# Fitting a nanobody to an antirestriction protein

A surface that mixes acidic side chains, hydrophobic groups and exposed backbone poses an awkward chemical problem. Covering the hydrophobic parts is favorable, but every polar group that loses its water needs a new partner. This site on an antirestriction protein from Bacillota presented that mixture across helices, strands and loops.

Target sequence: MQAVFRRIGIGHRYEEWFITDYDCPDTTIGKVLGEYESLSKLNYLAGQIMKMRESGEFWQAVLDLGKSTGSVQELINLTENLDCFDYLPGVQNDYDLGYYWIEESGCYDTSNLGALANYIDYEGFGRDIRYEEGGVFGDNGYVRSNGGRFVDIYDGDIENIPEEYRISLHAVPVRSAAPRQAEQPER

Starting nanobody: QLQLQESGPGLVKPSETLSLTCTVSGGSISSGYRLWGWIRQPPGKGLEWIGHIDFLERTRYNPSLENRVTISVDTSKNQFSLKLSSVTAADTAVYYCARLFGIDPSSYHRGQGTLVTVSS

Structure prediction before any mutation:
């Protein structure tokens, strides 16, 4: 972002608000940022991604699902819909997922199986669940969609970008009556 | 070891505000992957999701209740709360605070529950 501003002559007064680099994986967010986008929309996305740092690996796991990741607008709305996804920490493979559902979730009662309990195919069951729901293993857990309904907060209109993300452009003054001291956006 | 405990009055007069607090121990309510919320079970009925709040204090409410519900968080006390305004006898229920997975109450890690009766 900062390199883009230098190319078009924007000063450094707002450098605290701009992405100087994106540190998201190139497979998802990097592809979107390769498209031509307005500076205010990119600043909005950057502000939302900074908030996602508090999620630990959850945000990255949601991105890896690949849903609603086709545009800056979709990514902004994805950050507002994390409650549509479940995260199961410690569930790192199909065996763990099958074990979670059979033994930990409360959905099944294995107490009456006797010796047959030793022959439960946790991995096979977990694999079938993962394929059915399209979940993804991250480094330390499992993410899935939970059937929650997405609510689109941002409609794509630049007028509806929150004020703290809007960019005031103060190029070289010619005869402008605008103040030379621009306010910092609020967080 | 995550534990949730409801507290608040068990009796509320009609038209007043029901107010409950949930105290969380064994984990932080500021965790980025956890949703905190309220469910209730009216007498003889199933569990009903009321609403939830996330790590950024963003809320979602059951549409049937949304005009009367406020959920808030106090991170300094590791607590979150429910206010339900303009109550009637139909709001008599066992109220649970919970760590949620989406909107399905059957998947929740929840507290012991507290009965709230709305009566004159």
């Amino acid at each position: 972002m900062q390199a883009v501003f230098r190319r078009i002559g924007i000063g450094h007064r707002y450098e605290e608000w701009f992405i100087t680099d994106y540190d998201c994986p190139d497979t998802t967010i990097g592809k979107v940022l390769g498209e031509y986008e307005s500076l205010s929309k990119l600043n909005y996305l950057a502000g939302q991604i900074m908030k996602m740092r508090e999620s630990g690996e959850f945000w990255q796991a949601v991105l890896d699902l690949g849903k609603s990741t086709g545009s800056v607008q979709e990514l902004i709305n994805l950050t507002e819909n994390l409650d549509c996804f479940d995260y199961l920490p410690g569930v790192q493979n199909d065996y763990d997922l099958g074990y979670y559902w059979i033994e930990e979730s409360g959905c099944y009662d294995t107490s009456n199986l006797g010796a047959l309990a030793n022959y439960i195919d946790y991995e096979g069951f977990g694999r079938d669940i993962r394929y059915e729901e399209g979940g993804v293993f991250g480094d330390n857990g499992y993410v899935r969609s939970n059937g929650g309904r997405f609510v689109d907060i941002y409609d794509g209109d630049i007028e509806n970008i929150p004020e703290e993300y809007r960019i005031s452009l103060h190029a070289v003054p010619v005869r402008s009556a605008a103040p030379r001291q621009a306010e910092q956006p609020e967080r | 070891q995550l534990q949730l405990q409801e507290s608040g009055p068990g009796l509320v007069k009609p038209s007043e505000t029901l107010s409950l607090t949930c105290t969380v121990s064994g984990g932080s309510i500021s965790s980025g992957y956890r949703l905190w919320g309220w469910i209730r079970q009216p007498p003889g009925k199933g569990l009903e999701w009321i609403g939830h709040i996330d790590f950024l204090e963003r809320t979602r409410y059951n549409p049937s209740l949304e005009n009367r519900v406020t959920i808030s968080v106090d991170t300094s006390k590791n607590q979150f709360s429910l206010k339900l305004s303009s109550v009637t006898a139909a709001d008599t229920a066992v109220y649970y605070c919970a760590r949620l997975f989406g909107i399905d109450p059957s998947s929740y890690h929840r507290g012991q529950g507290t009965l709230v009766t709305v009566s004159s």

Residues are numbered sequentially along each chain, without an antibody numbering scheme. All structures and effects on binding were computational predictions, and none was measured.

At the start, the binder's CDR2 loop directed His52 and Arg60 at target Asp83, and Arg58 at target Glu80, while its Phe55 lay against target Glu54, Ser55 and Leu82. In CDR1, Tyr33 covered target Phe58, Tyr87 and Pro89, and Leu35 met Asp83. In CDR3, Phe101 rested on target Asp86 and Leu88.

## 1. Proline in place of Ile103, asparagine in place of Ser107

For this pair of CDR3 edits, predicted binding was higher than for the starting design. Neither old residue had a consistent partner, whereas Pro103 grazed target Asn146 and Asn107 grazed target Cys107. Proline may have stiffened the loop, but the two effects could not be separated. Both edits were carried forward.

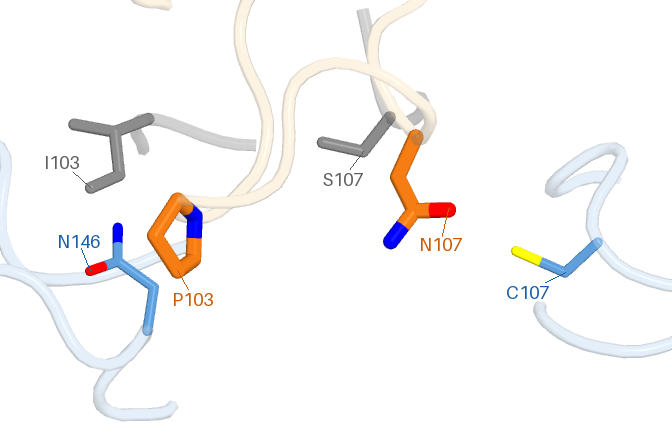
Pro103 and Asn107 near target Cys107 and Asn146, with old side chains gray, new ones orange and target residues blue. Dashes in these pictures mark polar contacts in a single prediction; the discussion ignores those that don't recur across predictions.

## 2. Asparagine in place of Gly32

This CDR1 edit greatly weakened predicted binding. Gly32 had skimmed target Glu54, Ser55 and Phe58, and the mutant could not be placed reliably. There may have been little room for a side chain beside that helical surface.

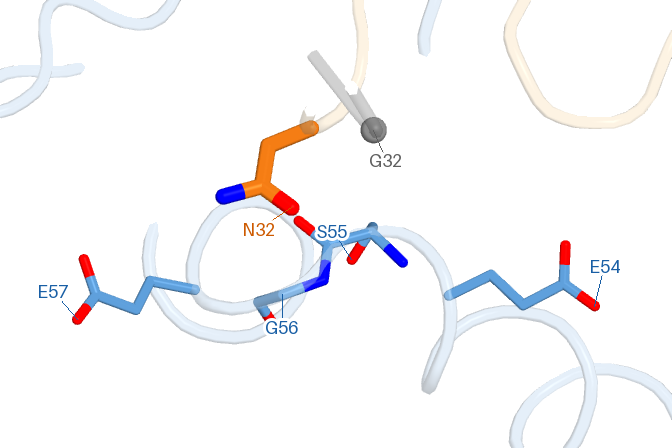
Asn32 overlaid on the earlier pose, near target Glu54 and Ser55.

## 3. Glutamate in place of Gly32, glycine in place of Phe101

Once these edits were made, the binder was expected to grip far more loosely than the running best. No trustworthy complex emerged. Glutamate may have brought negative charge too near target Glu54, while glycine removed the ring that had been lying against target Asp86 and Trp101. Either could have been responsible.

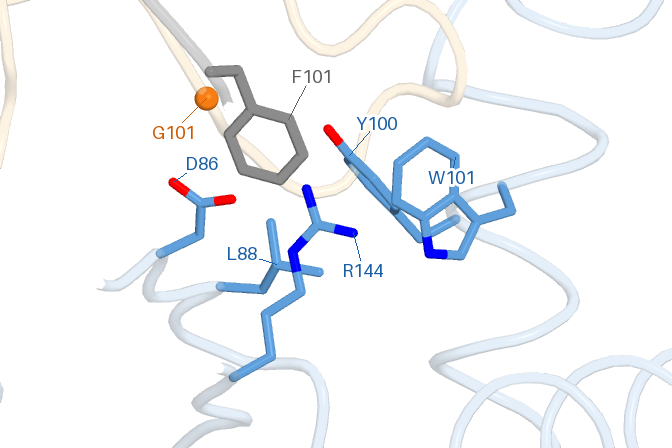
Gly101 overlaid on the earlier pose, near target Asp86, Leu88 and Trp101.

## 4. Leucine in place of Gly102

Under this CDR3 edit, computed affinity fell sharply. Gly102 had lightly touched target Asp86 and Asn146, and with leucine the binding arrangement became uncertain. The loop perhaps needed glycine's small size or backbone freedom.

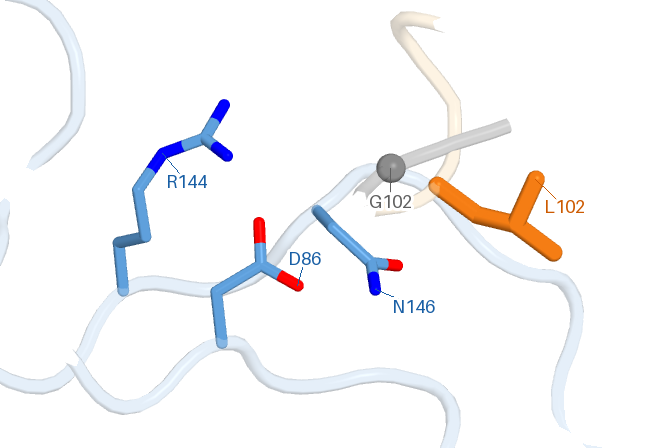
Leu102 with target Asp86, Arg144 and Asn146.

## 5. Glycine in place of Tyr33

For this mutant, predicted binding was higher. Tyrosine's packing against target Phe58, Tyr87 and Pro89 gave way to a backbone-to-backbone hydrogen bond with Tyr87, suggesting that removing the ring let CDR1 approach the target strand.

Elsewhere, binder Phe55 exchanged target Glu54 for Phe58, binder Phe101 gained a backbone hydrogen bond with target Arg144, and binder Arg60 lost its bond to the backbone of target Glu80. Gly33 joined the running best.

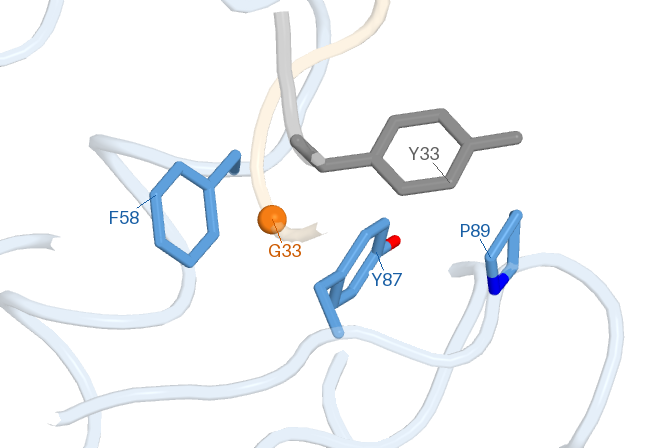
Gly33 with target Phe58, Tyr87 and Pro89.

## 6. Glutamate in place of Asp54

Lengthening this CDR2 side chain severely weakened modelled binding. Asp54 had just reached target Asp83, and the mutant had no dependable placement. The extra methylene may have pushed like charges together or disturbed the loop.

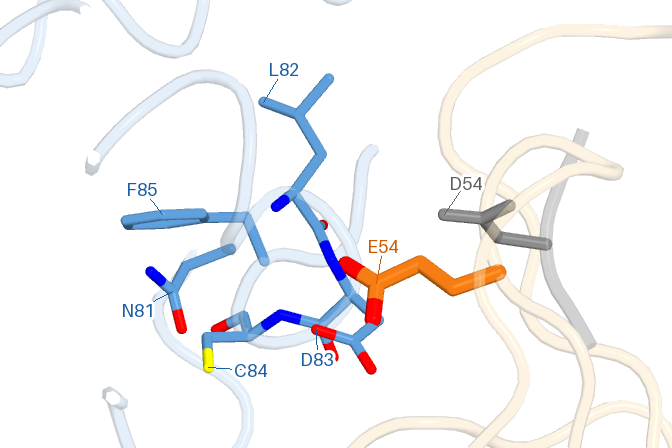
Binder Glu54 overlaid on the earlier pose, near target Leu82 and Asp83.

## 7. Threonine in place of Leu56

With threonine here, the binder was predicted to hold much more loosely than the running best. Leu56 had rested against target Lys51, whereas Thr56 found no lasting partner. Binder Arg58 also lost its hydrogen bond to the backbone of target Thr79, although Arg60 regained its bond to Glu80. Lysine's long hydrocarbon stem probably suited leucine better than the shorter, polar threonine.

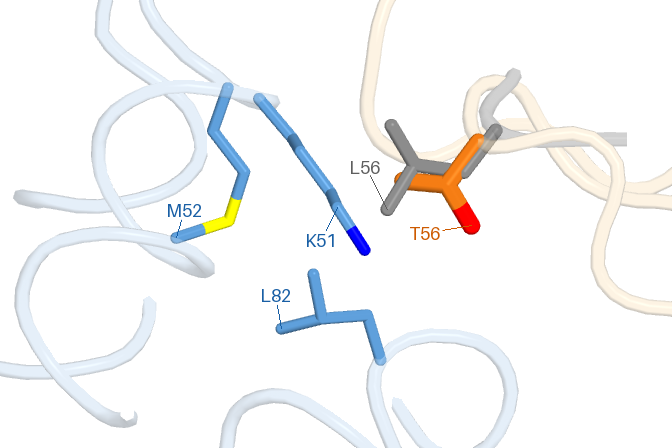
Thr56 with target Lys51, Met52 and Leu82.

## 8. Lysine in place of Arg60

Under this edit, predicted affinity dropped steeply. Both residues packed against target Asp83 and formed a salt bridge with it, so the contacts did not explain the loss. Arginine's flat guanidinium group may have offered better geometry.

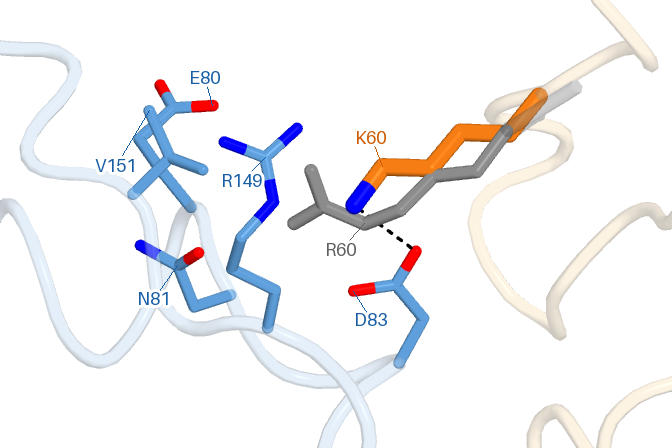
Lys60 with target Glu80, Asn81 and Asp83.

## 9. Valine in place of Arg60

For valine at the same position, computed binding was far lower. The complex was poorly defined, and a short, uncharged side chain could not have supplied the salt bridge to target Asp83. Taken with the lysine mutant, this suggested a need for arginine's shape as well as its charge.

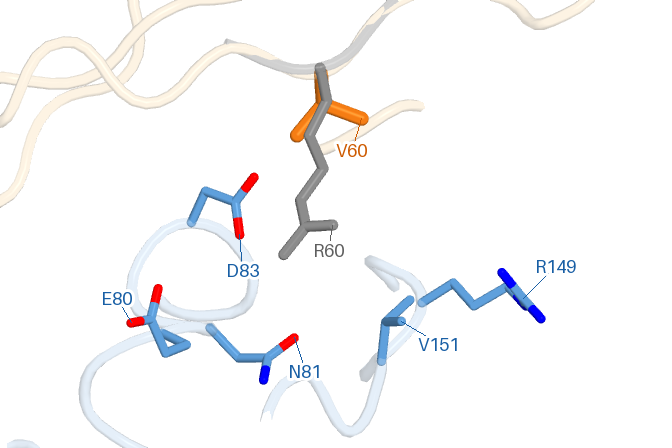
Val60 overlaid on the earlier pose, near target Glu80, Asn81 and Asp83.

## 10. Asparagine in place of Gly33

The edit's predicted effect was to weaken binding greatly. Asn33 packed against target Phe58 and hydrogen-bonded to the backbone of target Tyr87, but glycine's backbone-to-backbone pairing was gone. Binder Phe55, Arg60 and His109 gained contacts with target Glu54, Glu80 and Gly106, respectively. Close backbone pairing apparently mattered more than these additions.

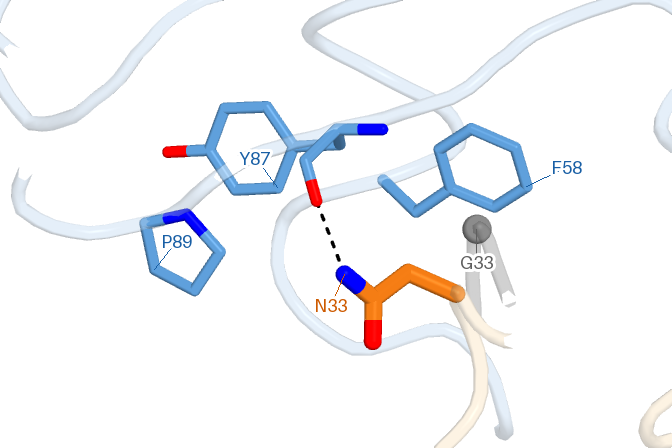
Asn33 with target Phe58, Tyr87 and Pro89.

## 11. Leucine in place of Gly32, methionine in place of Gly33

Once both glycines were replaced, the expected grip was far looser than that of the running best. Gly32 had brushed target Ser55 and Phe58, and Gly33 had paired with target Tyr87. The mutant lacked a convincing placement, plausibly because one or both side chains crowded this close approach.

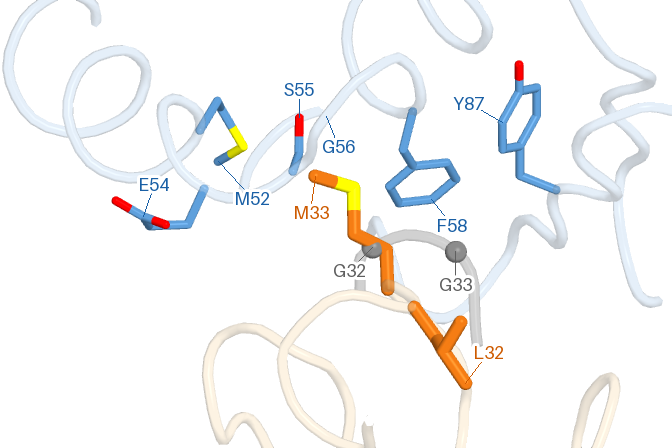
Leu32 and Met33 overlaid on the earlier pose, near target Ser55, Phe58 and Tyr87.

## 12. Lysine in place of Arg60, isoleucine in place of Pro103

Under these edits, modelled affinity moved far downward. Arg60 had paired with target Asp83, and Pro103 by now lay against target Gly147 and Gly148. The new contacts could not be assigned reliably. Because Lys60 was already costly alone, isoleucine's share remained unknown.

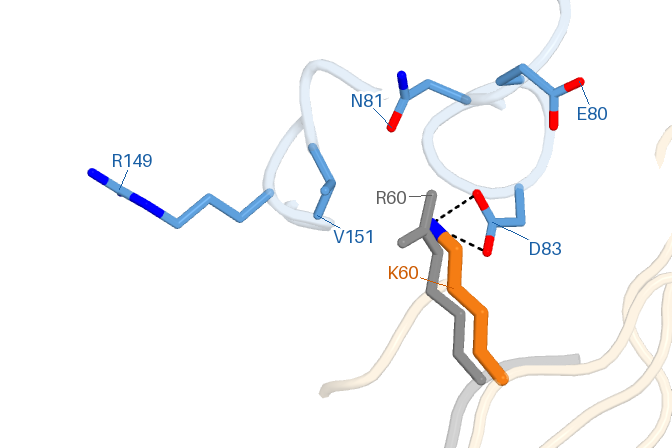
Lys60 beside target Glu80, Asn81 and Asp83.

## 13. Alanine in place of Tyr108

For this CDR3 edit, predicted binding was much higher. Tyrosine and alanine both made only glancing contact with target Ser105, Gly106 and Cys107, leaving the gain unexplained. A smaller residue may have let CDR3 settle more comfortably beside that loop. Ala108 was carried forward.

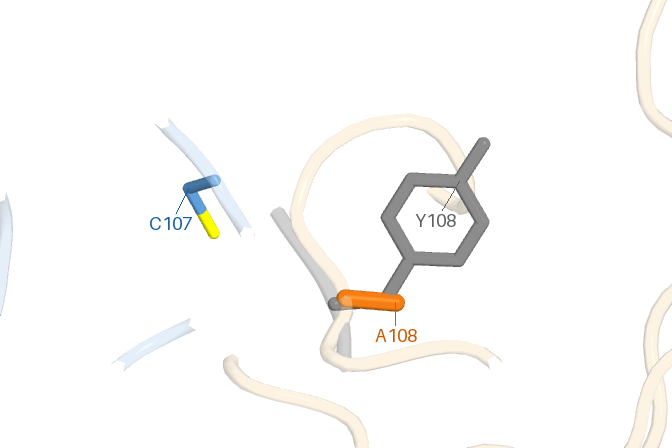
Ala108 with target Cys107.

## 14. Asparagine in place of Gly32, phenylalanine in place of Ala108

Together these edits greatly weakened computed binding. Asn32 pressed against target Ser55 and Phe58, which glycine had only brushed, while Phe108 grazed target Gly106 and Cys107. Added contacts from binder Arg60 to target Asn81 and from binder Pro103 to target Asn146 did not compensate. Earlier mutants suggested that bulk at either position could have contributed.

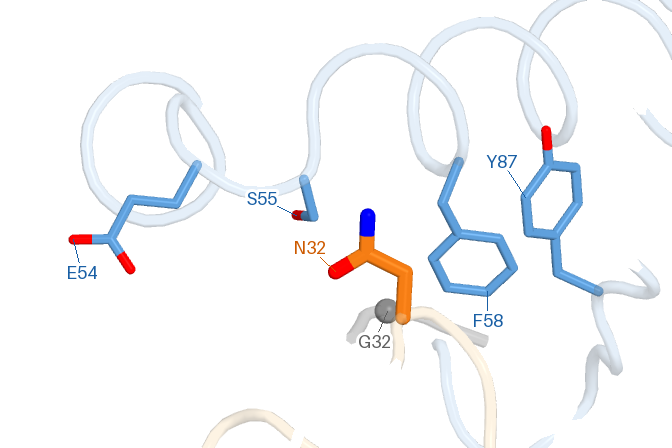
Asn32 with target Glu54, Ser55, Phe58 and Tyr87.

## 15. Arginine in place of Pro103

Once arginine was introduced, the binder was predicted to grip far less tightly than the running best. Proline had nestled against target Gly147 and Gly148, and the mutant's position was unresolved. A compact, rigid ring probably suited that bare stretch of backbone better than a long, charged chain.

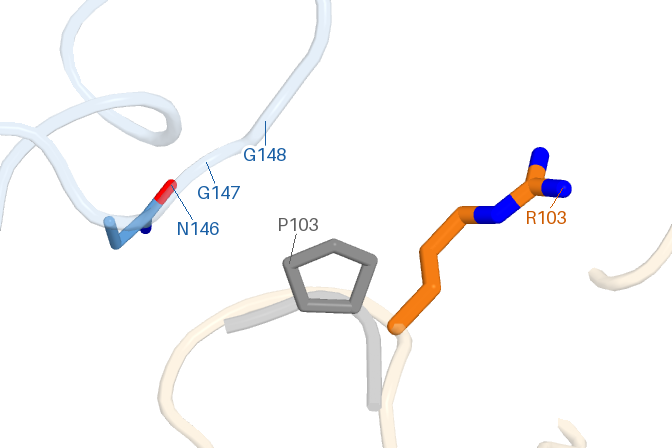
Arg103 overlaid on the earlier pose, near target Asn146, Gly147 and Gly148.

## 16. Proline in place of Gly33, tyrosine in place of Phe55

Under this pair, expected affinity fell a long way, and no reliable complex emerged. Proline lacks a backbone NH and might have disrupted the pairing with target Tyr87. Tyrosine added a hydroxyl to a ring that had sat against target Ser55, Phe58 and Leu82. Neither edit was tested alone.

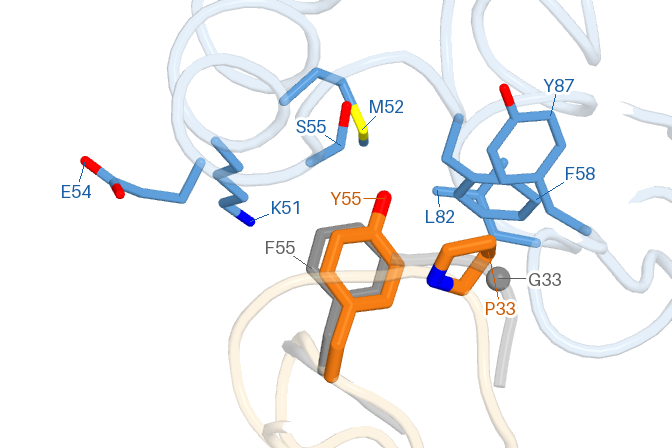
Pro33 and Tyr55 overlaid on the earlier pose, near target Ser55, Phe58, Leu82 and Tyr87.

## 17. Glutamine in place of Phe55

For glutamine here, predicted binding was far lower, and the binder's placement was uncertain. A flexible, polar amide was probably a poor substitute for an aromatic ring against target Phe58 and Leu82.

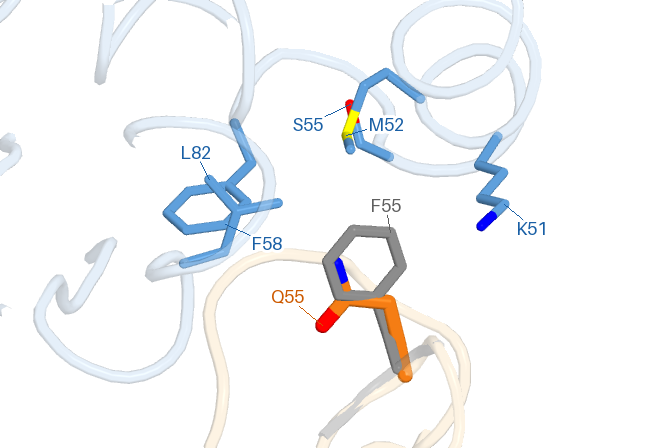
Gln55 overlaid on the earlier pose, near target Ser55, Phe58 and Leu82.

## The overall best

Mutant 13, carrying Gly33, Pro103, Asn107 and Ala108, ranked best. It had a confidently modelled interface and far better predicted binding than the start.

Final sequence: QLQLQESGPGLVKPSETLSLTCTVSGGSISSGGRLWGWIRQPPGKGLEWIGHIDFLERTRYNPSLENRVTISVDTSKNQFSLKLSSVTAADTAVYYCARLFGPDPSNAHRGQGTLVTVSS

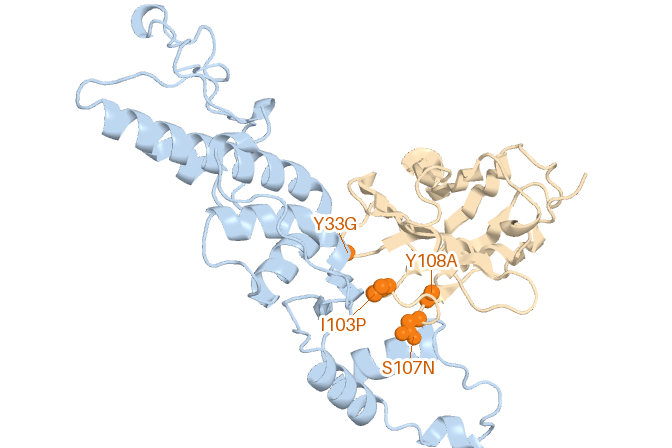
The final complex, with the target pale blue, the binder pale orange and side chains that differ from the start as orange spheres.

## What this target wants

In the binder's CDR2, the predictions favored arginine at position 60 against target Asp83, phenylalanine at 55 against target Phe58 and Leu82, and leucine at 56 along target Lys51. In CDR1 they favored glycines at 32 and 33, with the latter pairing with the backbone of target Tyr87.

In CDR3 they favored alanine at 108 and proline at 103, although proline's gain was never separated from that of Asn107. Binder Phe101 ended against target Tyr100, Trp101, Ser105 and Cys107, but was never edited alone.

Several untested binder residues also carried the modelled interface. Leu35 and His52 met target Asp83, Arg58 and Arg99 formed salt bridges with target Glu80 and Asp86 respectively, and His109 hydrogen-bonded to the backbone of target Glu104 and Ser105.

The predictions argued against bulk at binder positions 32, 33, 102 and 108, polar replacements at 55 and 56, and arginine at 103. Even charge-preserving edits at 54 and 60 were costly. Overall, they favored arginines facing the target's acids, hydrophobic side chains on its helical patch, and small residues where the chains came close.